Nanobody substitutions against a halobacterial aldo/keto reductase

The target is an aldo/keto reductase from Halobacteria, related to diketogulonate reductase. The site is made mostly of loops, with some helical stretches, and mixes aromatic and charged side chains.

Target sequence: MTELPPVGIGTWENTDPEACANAVQTALEMGYRHVDTADIYGNEEHVGAGIARADVDREAFVLASKAHTQATGLTYDAVIETAEQSLDRLGVDALDLFYVHWPTGEYDAEETLPAFDELVADGLIREVGVSNFTPELVEEAMDVLDAPLFANQVEMHPLLQQAELVAHAQAHDYYLVAYSPLARGDVFEVPELNEIADKHGVSEAQVSLAWLRSKDNVVAIPKATSRAHIEDNYASLDLELDEEDIATIDGIEREDRHLDFDTAPWN

Starting binder, a 117-residue nanobody: EVQLVESGGGLVQPGRSLTLSCAASGSMSINKRFGWYRQAPGKQRELVAAIAFGMTSYADSVKGRFTISRDNAKNSIYLQMNSLRPEDTALYYCAREVDGQDREDYWGQGTQVTVSS

Predicted complex (target, then binder):
């Protein structure tokens, strides 16, 4: 089974050509081995430029992209077309991980997912993922797919802890990939995180990422563009939270879901 | 650099409607997340509505009454506010927030909405 590195670089909203390429190159050369993008981000060519510039072999890291219903679409043929277009924009021969971005719009498990199986059989993608799926939708996808379901990518952070999905991912042996793991910056204003960050002499970003890493099967893809923040997020791998720290964060009951679209499957 | 300019605020009676506009300067990607926020006196700023990729979300307090929309031809974001209540009285901001540690928010100056008899 491919091992998914516990901290990757997210690229949503990073659409300036040079800033995006620089961020990806910097992350790879610093030691990141997990890069995440999507067809709808409008940045795959810039991510590809960063990969091409980096002094890191293509085979050394996981490159992930996604198919979005609002971009090319999620019909069988649209998924195939999306993968081919993403490979072209990224300048690579295959994706390591390819996701259904949202189970909305044109998503139909019996129509959409067989295209992912074909892409695996053709060698254009290695692993199949889903994103923004509930446990029930994941189980449906597992039933339809011939390939193993490798990952479910969801919003997850100290203010949206996803306990049900964590347990489900552990029980069904897939990765839960946390997007917006810094709660779009809100982690810096959470008193429990401020205290733990002060205790360890680190940023609240590192505390959030280390807490996510403490959960079996959970990995995170924080976004950053400056070298300093890319380094800070990466440094979270060296942070060891103690049992009291983890219990304090686990005990936060207040929730704040940032990407809570009306059409989302939990609404 | 993105500049955001809100307009359309004012004094209205309860139960009436108001449309806020947010004009963005420069060339902007329509795939980015935009939000309307509000801040009532003595309260924290709160997210009211957001739009990204044509998908929308709303705070519980405004669901069914407020609608966020985007007009790409005018490079503008709107907030249609129906069935206004005194509790909706606030300074309303249009915002473009960037995820992660490099958070460099683009905010407008705000437009005042006052709902009173």
């Amino acid at each position: 089974m491919t091992e998914l590195p516990p901290v990757g670089i997210g690229t949503w909203e990073n659409t300036d050509p040079e800033a995006c390429a620089n961020a990806v190159q910097t992350a790879l050369e610093m030691g990141y081995r997990h890069v995440d993008t999507a067809d709808i981000y409008g940045n795959e060519e810039h991510v590809g430029a960063g990969i091409a510039r980096a002094d890191v072999d293509r085979e050394a890291f996981v490159l992930a992209s996604k198919a979005h219903t609002q971009a090319t679409g999620l019909t069988y043929d649209a998924v195939i077309e999306t993968a081919e277009q993403s490979l072209d924009r990224l300048g690579v021969d295959a994706l390591d991980l390819f996701y259904v971005h949202w189970p909305t719009g044109e998503y139909d498990a019996e129509e959409t997912l067989p295209a992912f199986d074909e892409l695996v059989a053709d060698g254009l993608i290695r692993e199949v993922g889903v994103s923004n799926f509930t446990p029930e939708l994941v189980e449906e996808a597992m039933d339809v797919l011939d390939a193993p379901l490798f990952a479910n990518q969801v919003e997850m952070h100290p203010l949206l802890q996803q306990a049900e999905l964590v347990a489900h991912a552990q029980a069904h042996d897939y990765y839960l990939v946390a997007y917006s793991p810094l709660a779009r910056g809100d982690v810096f204003e959470v008193p429990e995180l401020n205290e733990i960050a002060d205790k360890h002499g680190v940023s609240e970003a590192q505390v959030s990422l280390a807490w996510l890493r403490s959960k079996d099967n959970v990995v995170a893809i924080p976004k950053a563009t400056s070298r300093a923040h890319i380094e800070d997020n990466y440094a979270s791998l060296d942070l060891e939270l103690d049992e009291e720290d983890i219990a304090t964060i686990d005990g936060i009951e207040r929730e704040d879901r940032h990407l809570d679209f009306d059409t989302a499957p939990w609404n | 650099e993105v500049q955001l300019v809100e307009s359309g605020g004012g004094l209205v009676q309860p139960g009436r409607s108001l449309t806020l506009s947010c004009a963005a300067s420069g060339s902007m990607s329509i795939n980015k997340r935009f939000g309307w926020y509000r801040q009532a006196p003595g309260k924290q700023r709160e997210l009211v509505a957001a739009i990204a990729f044509g998908m929308t979300s709303y705070a519980d307090s405004v669901k069914g009454r407020f609608t966020i929309s985007r007009d790409n031809a005018k490079n503008s974001i709107y907030l249609q506010m129906n069935s206004l209540r005194p509790e909706d009285t606030a300074l309303y901001y249009c915002a473009r927030e960037v995820d992660g540690q490099d958070r460099e928010d683009y905010w407008g100056q705000g437009t005042q909405v006052t709902v009173s008899s």

All structures and binding outcomes here come from computation, and none has been measured. Numbering is sequential along each chain and follows no antibody scheme.

1. Binder R103, in CDR3, forms a salt bridge with target D186 and hydrogen-bonds to the backbone of target R184. Does R103W enhance binding? No, predicted binding falls sharply, and the start remains the running best. The variant cannot be placed reliably, but losing the positive charge beside an aspartate is a plausible cause.

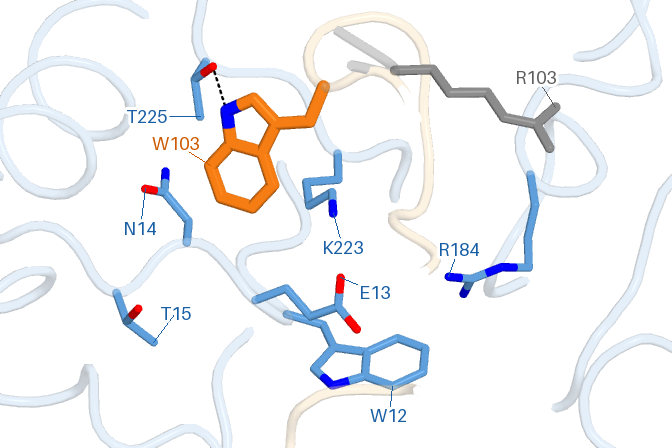
R103W is shown near target E13, R184 and K223, with the old side chain gray, the new one orange and target residues blue. In every panel, a dashed line is a polar contact in that particular model; the text counts only contacts that most of the models share.

2. Binder F53, in CDR2, rests against target W12, I40 and Y41, while G100 in CDR3 only grazes target L182, R184, G185 and K223. How does binding fare with F53W+G100W? It is predicted to be severely impaired. No dependable structure emerges. Added bulk may be responsible, though neither tryptophan can be singled out.

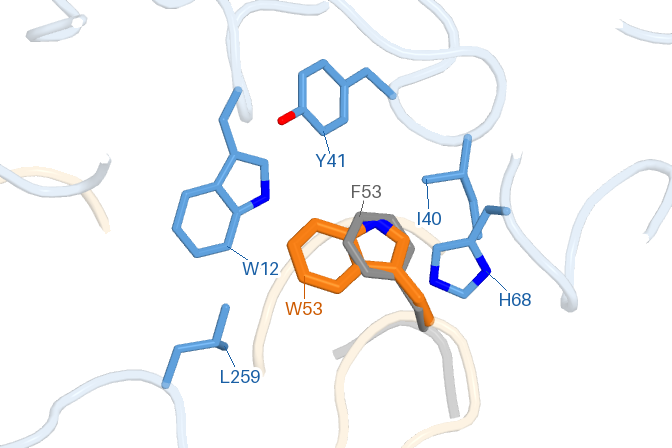
F53W is shown with target W12, I40, Y41 and H68.

3. Binder D102, in CDR3, hydrogen-bonds to target T225, S226 and H229. Is binding gained or reduced with D102Q? It is gained in the prediction, and this becomes the running best. Glutamine gives up those bonds and simply leans on target H229. Among changes elsewhere, the salt bridge to target R184 passes from binder D99 to E97. The loop may settle more comfortably, but the local contacts do not explain the gain.

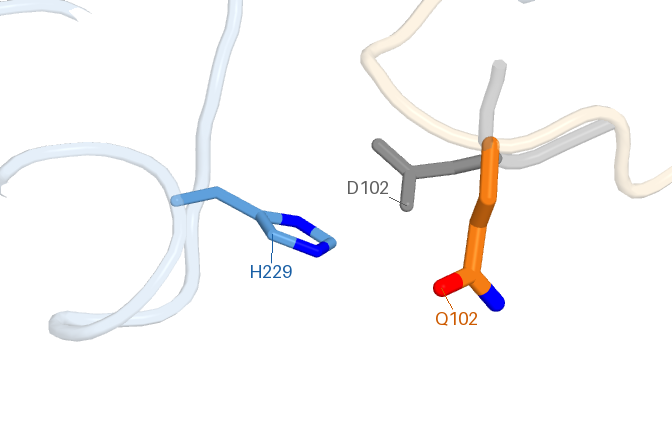
D102Q is shown beside target H229, with the old binder laid onto the new pose.

4. Binder Q101, in CDR3, lies against target L182, A205 and H229 and hydrogen-bonds to target H229, D232 and N233. Does Q101Y compromise recognition of the target? No, predicted recognition improves greatly, and the substitution is kept. Tyrosine contacts all those residues plus target F188, retaining a hydrogen bond to D232. Its ring probably fills this partly hydrophobic pocket better, while its hydroxyl suits the polar portion.

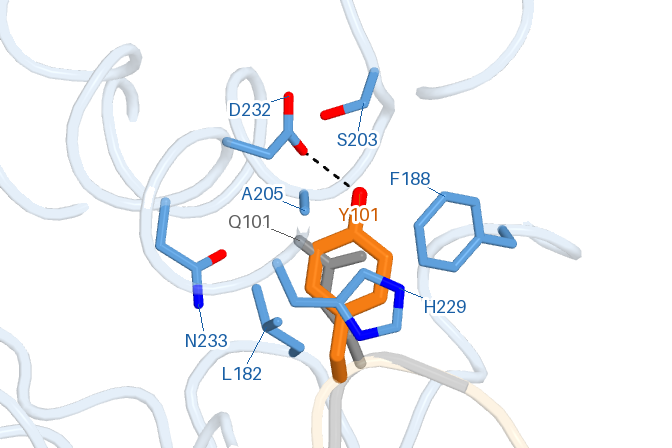
Q101Y is shown among target L182, F188, A205, H229, D232 and N233.

5. Binder T56, in CDR2, shares a backbone-to-backbone hydrogen bond with target D262. Does T56M enhance binding? No, computed binding is essentially unaltered, so threonine stays. Methionine makes the same bond, which suggests that the main chain does the work here.

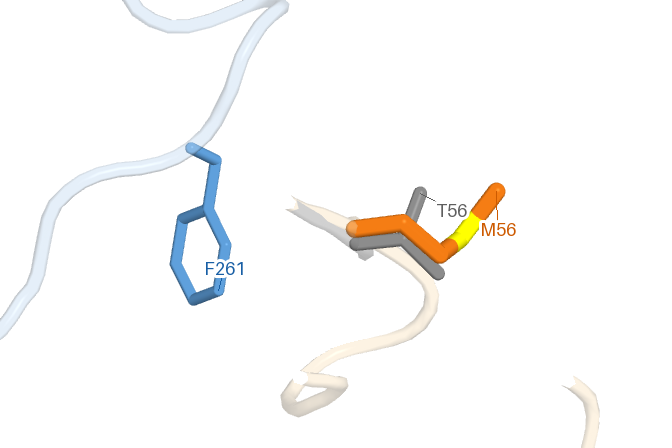
T56M is shown beside target F261.

6. Binder R33, in CDR1, hydrogen-bonds to the backbone of target H258, and binder R103 pairs with target D186. Both sit near the positive charge of target R184. What happens to binding with R33K+R103L? It is strongly impaired in the model, and the running best stands. Lysine preserves the backbone bond, whereas leucine finds no lasting contact. The lost salt bridge is the likelier cause, although the two substitutions are not tested separately.

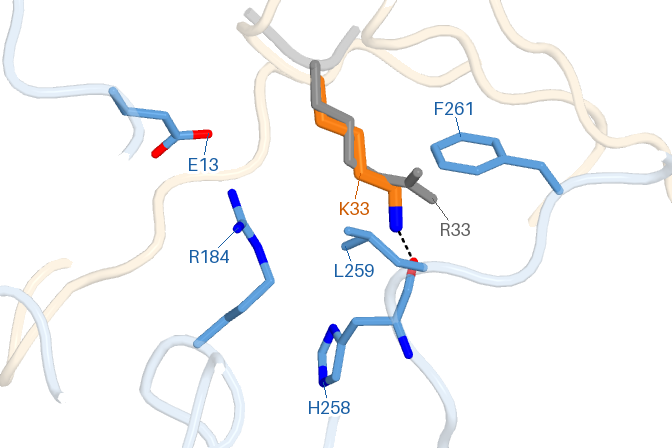
R33K is shown with target E13, R184 and H258.

7. Binder G100 lightly brushes the target around R184, and binder Y101 fills the pocket lined by target L182, F188 and H229. Is binding gained or reduced with G100D+Y101Q? Predicted binding is greatly reduced, and the pair is dropped. The complex is too uncertain for its contacts to be read. Removing the ring probably hurts, given trial 4, while the aspartate's share is unknown.

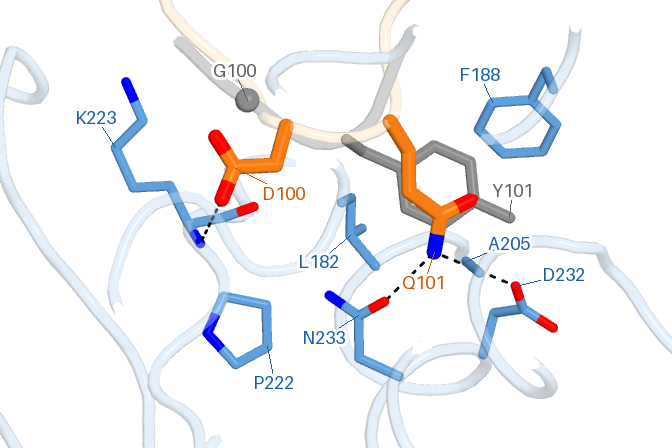
G100D+Y101Q is shown with target L182, F188, K223 and D232.

8. Binder S57, in CDR2, hydrogen-bonds to the backbone of target D260 and touches target F261, while binder R103 holds its salt bridge to target D186. Does S57G+R103G compromise recognition? Yes, modelled recognition is badly compromised, and neither is kept. Binder G57 only skims the target, and G103 has no stable contact. Lost side-chain interactions and greater flexibility could both contribute. Every variant lacking R103 so far fares much worse, so the cost of S57G itself is unclear.

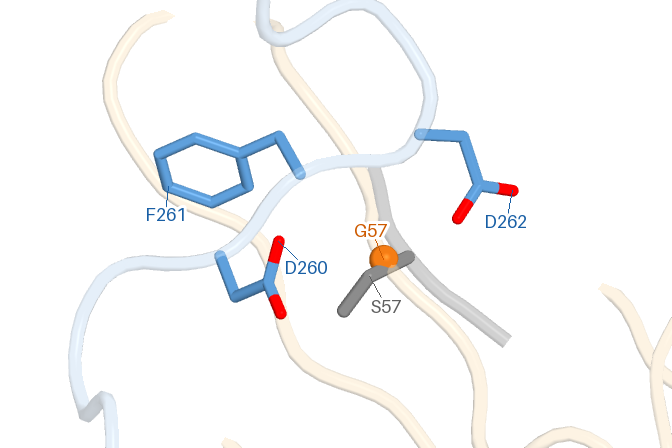
S57G is shown alongside target D260, F261 and D262.

9. Binder R33 bonds to the backbone of target H258 but sits close to the like-charged target R184, which forms a salt bridge with binder E97 in CDR3. Does R33E+E97L enhance binding? Yes, it enhances predicted binding, and both join the running best. Binder E33 takes over the salt bridge, while L97 makes only glancing contact with target E13 and R184. Turning repulsion into attraction is a reasonable explanation, but the gain belongs to the pair.

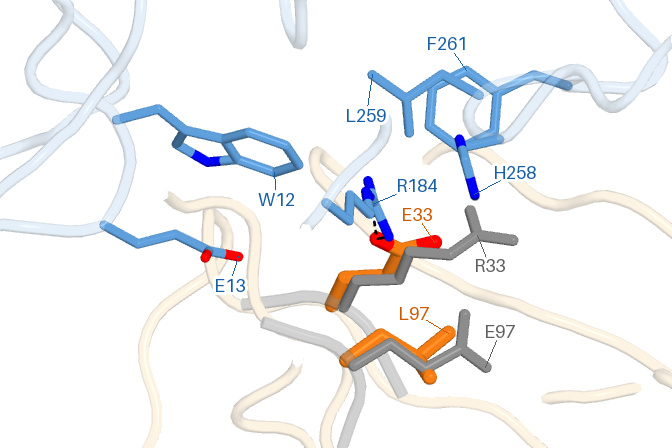
R33E+E97L is shown with target W12, E13, R184 and H258.

10. Binder Y101 still sits against target L182, F188 and A205 and hydrogen-bonds to target D232. How does binding respond to Y101Q alone? Computed binding is impaired, so tyrosine stays. Glutamine now touches target A224 and H229 and bonds to the backbone of target K223. It leaves most of the pocket contacts unmade, supporting the idea that the ring fits better.

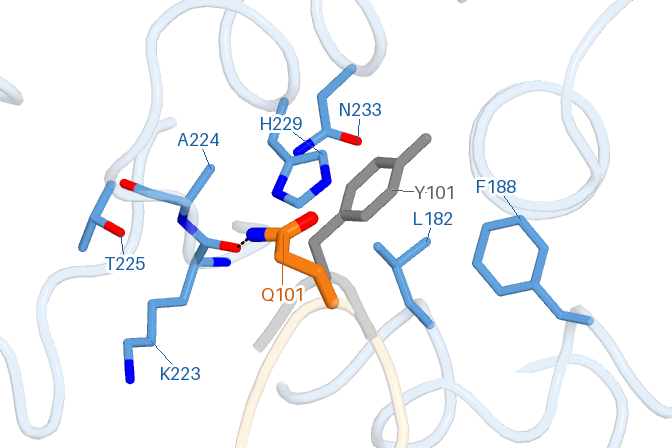
Y101Q is shown with target L182, F188, K223, A224 and H229.

11. Binder N31, in CDR1, lies against target Y41, bonds to that residue's backbone, and uses its own backbone to bond to target W12. Binder E33 pairs with target R184. Is binding gained or reduced with N31A+E33P? It is predicted to be reduced, and the running best is unchanged. Alanine keeps the W12 bond and touches target I40, while proline meets target W12 and E13. This packing apparently fails to repay the lost polar bonds, though either substitution could dominate.

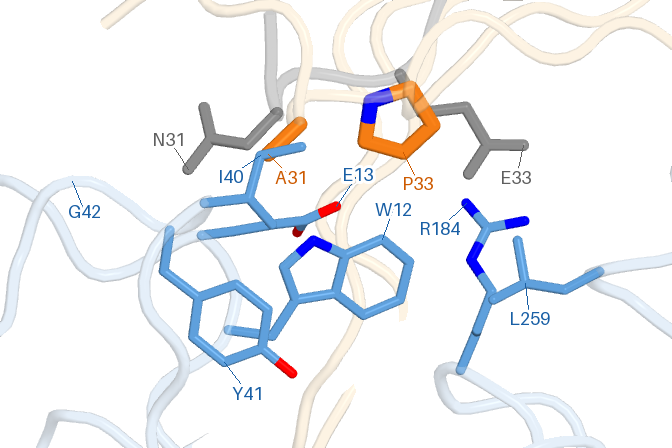
N31A+E33P is shown with target W12, E13, I40, Y41 and R184.

12. Binder G54, in CDR2, scarcely reaches target Q70. Does G54L compromise recognition? Yes, predicted recognition suffers, and glycine is retained. Leucine makes similarly faint contact, and binder F53 even gains a backbone hydrogen bond to target Q70, so the contacts do not account for the decline. The turn may need a backbone shape that glycine adopts more easily.

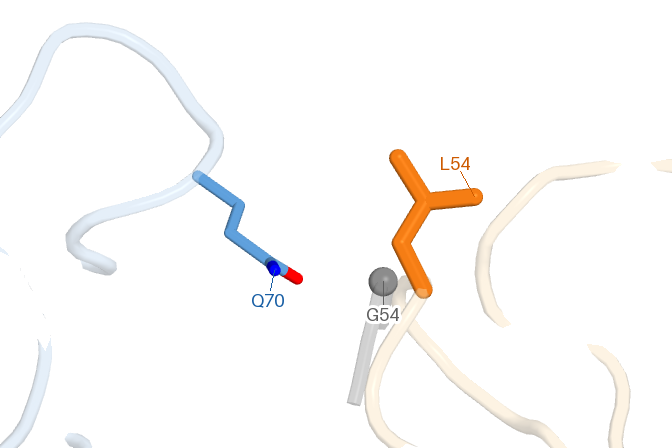
G54L is shown beside target Q70.

13. Binder Y58, in CDR2, hydrogen-bonds through its backbone to target D262. Does Y58H enhance binding? Yes, modelled binding improves, making this the running best. Histidine keeps the backbone bond and adds a side-chain bond to the same aspartate. Its shorter ring probably puts a hydrogen-bond donor within better reach.

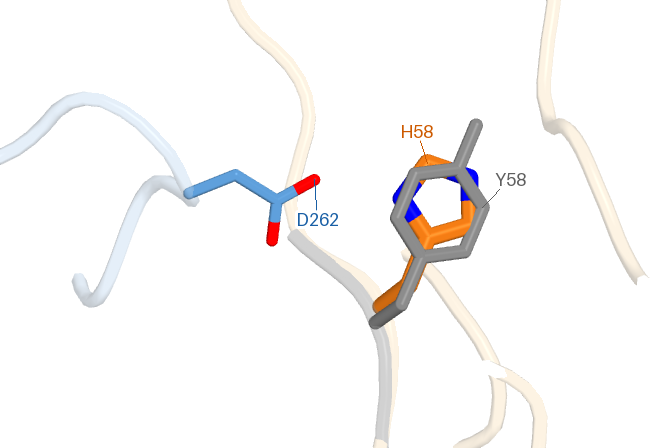
Y58H is shown beside target D262.

14. Binder G100 has only marginal contact with target L182, R184, G185 and K223. What does G100L do to binding? Predicted binding is about unchanged, and glycine stays. Leucine settles against target E13, N14 and T225, but binder D99 loses contacts with target W12 and E13, so gains and losses may cancel. Some bulk is tolerated here, and trials 2 and 7 do not establish a need for glycine.

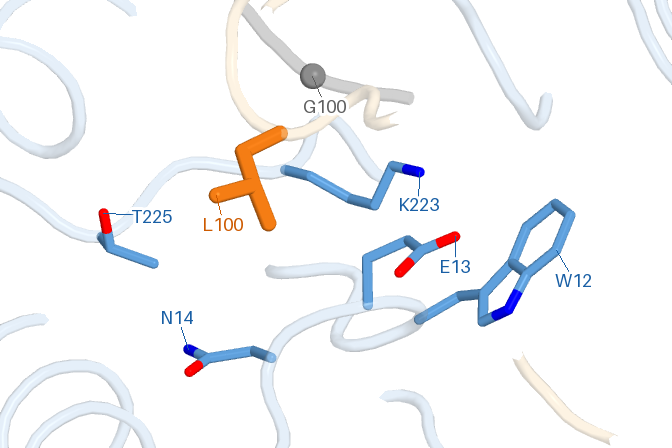
G100L is shown with target W12, E13, N14, K223 and T225.

The overall best design carries R33E+Y58H+E97L+Q101Y+D102Q and is predicted to bind far better than the start, with a confidently modelled interface.

Final sequence: EVQLVESGGGLVQPGRSLTLSCAASGSMSINKEFGWYRQAPGKQRELVAAIAFGMTSHADSVKGRFTISRDNAKNSIYLQMNSLRPEDTALYYCARLVDGYQREDYWGQGTQVTVSS

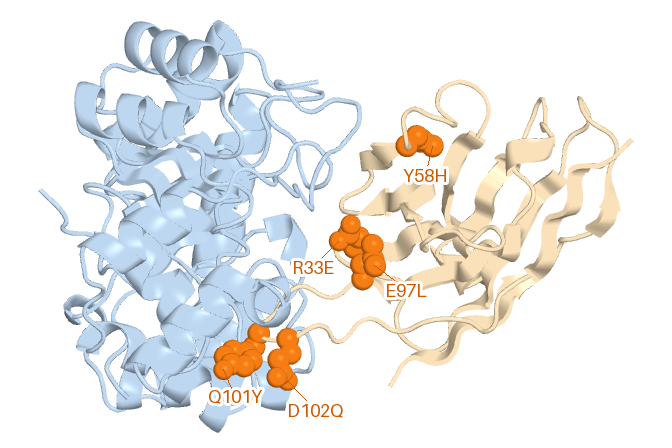
The whole final complex is shown with the target pale blue, the binder pale orange and the side chains that differ from the start as orange spheres.

Against this target, the predictions most clearly favor two CDR3 side chains: tyrosine at binder position 101, filling the pocket around target L182, F188 and H229, and arginine at 103, pairing with target D186. They also favor glutamine over aspartate at binder 102, histidine at 58 to bond with target D262, and glutamate at 33 facing target R184, tested only together with leucine at 97.

Further contacts support the modelled interface, though their individual worth is untested. Hydrophobic binder F53 and M55 between them cover target W12, Y41, W102 and F261. Binder N31 bonds to target W12 and Y41, binder R96 pairs with target E13, and binder D99 bonds to target S180.

Methionine at binder 56 and leucine at 100 are tolerated without predicted benefit. The predictions disfavor replacing binder R103 with an uncharged residue, returning Y101 to glutamine or putting leucine at 54, as well as the pairs F53W+G100W and N31A+E33P.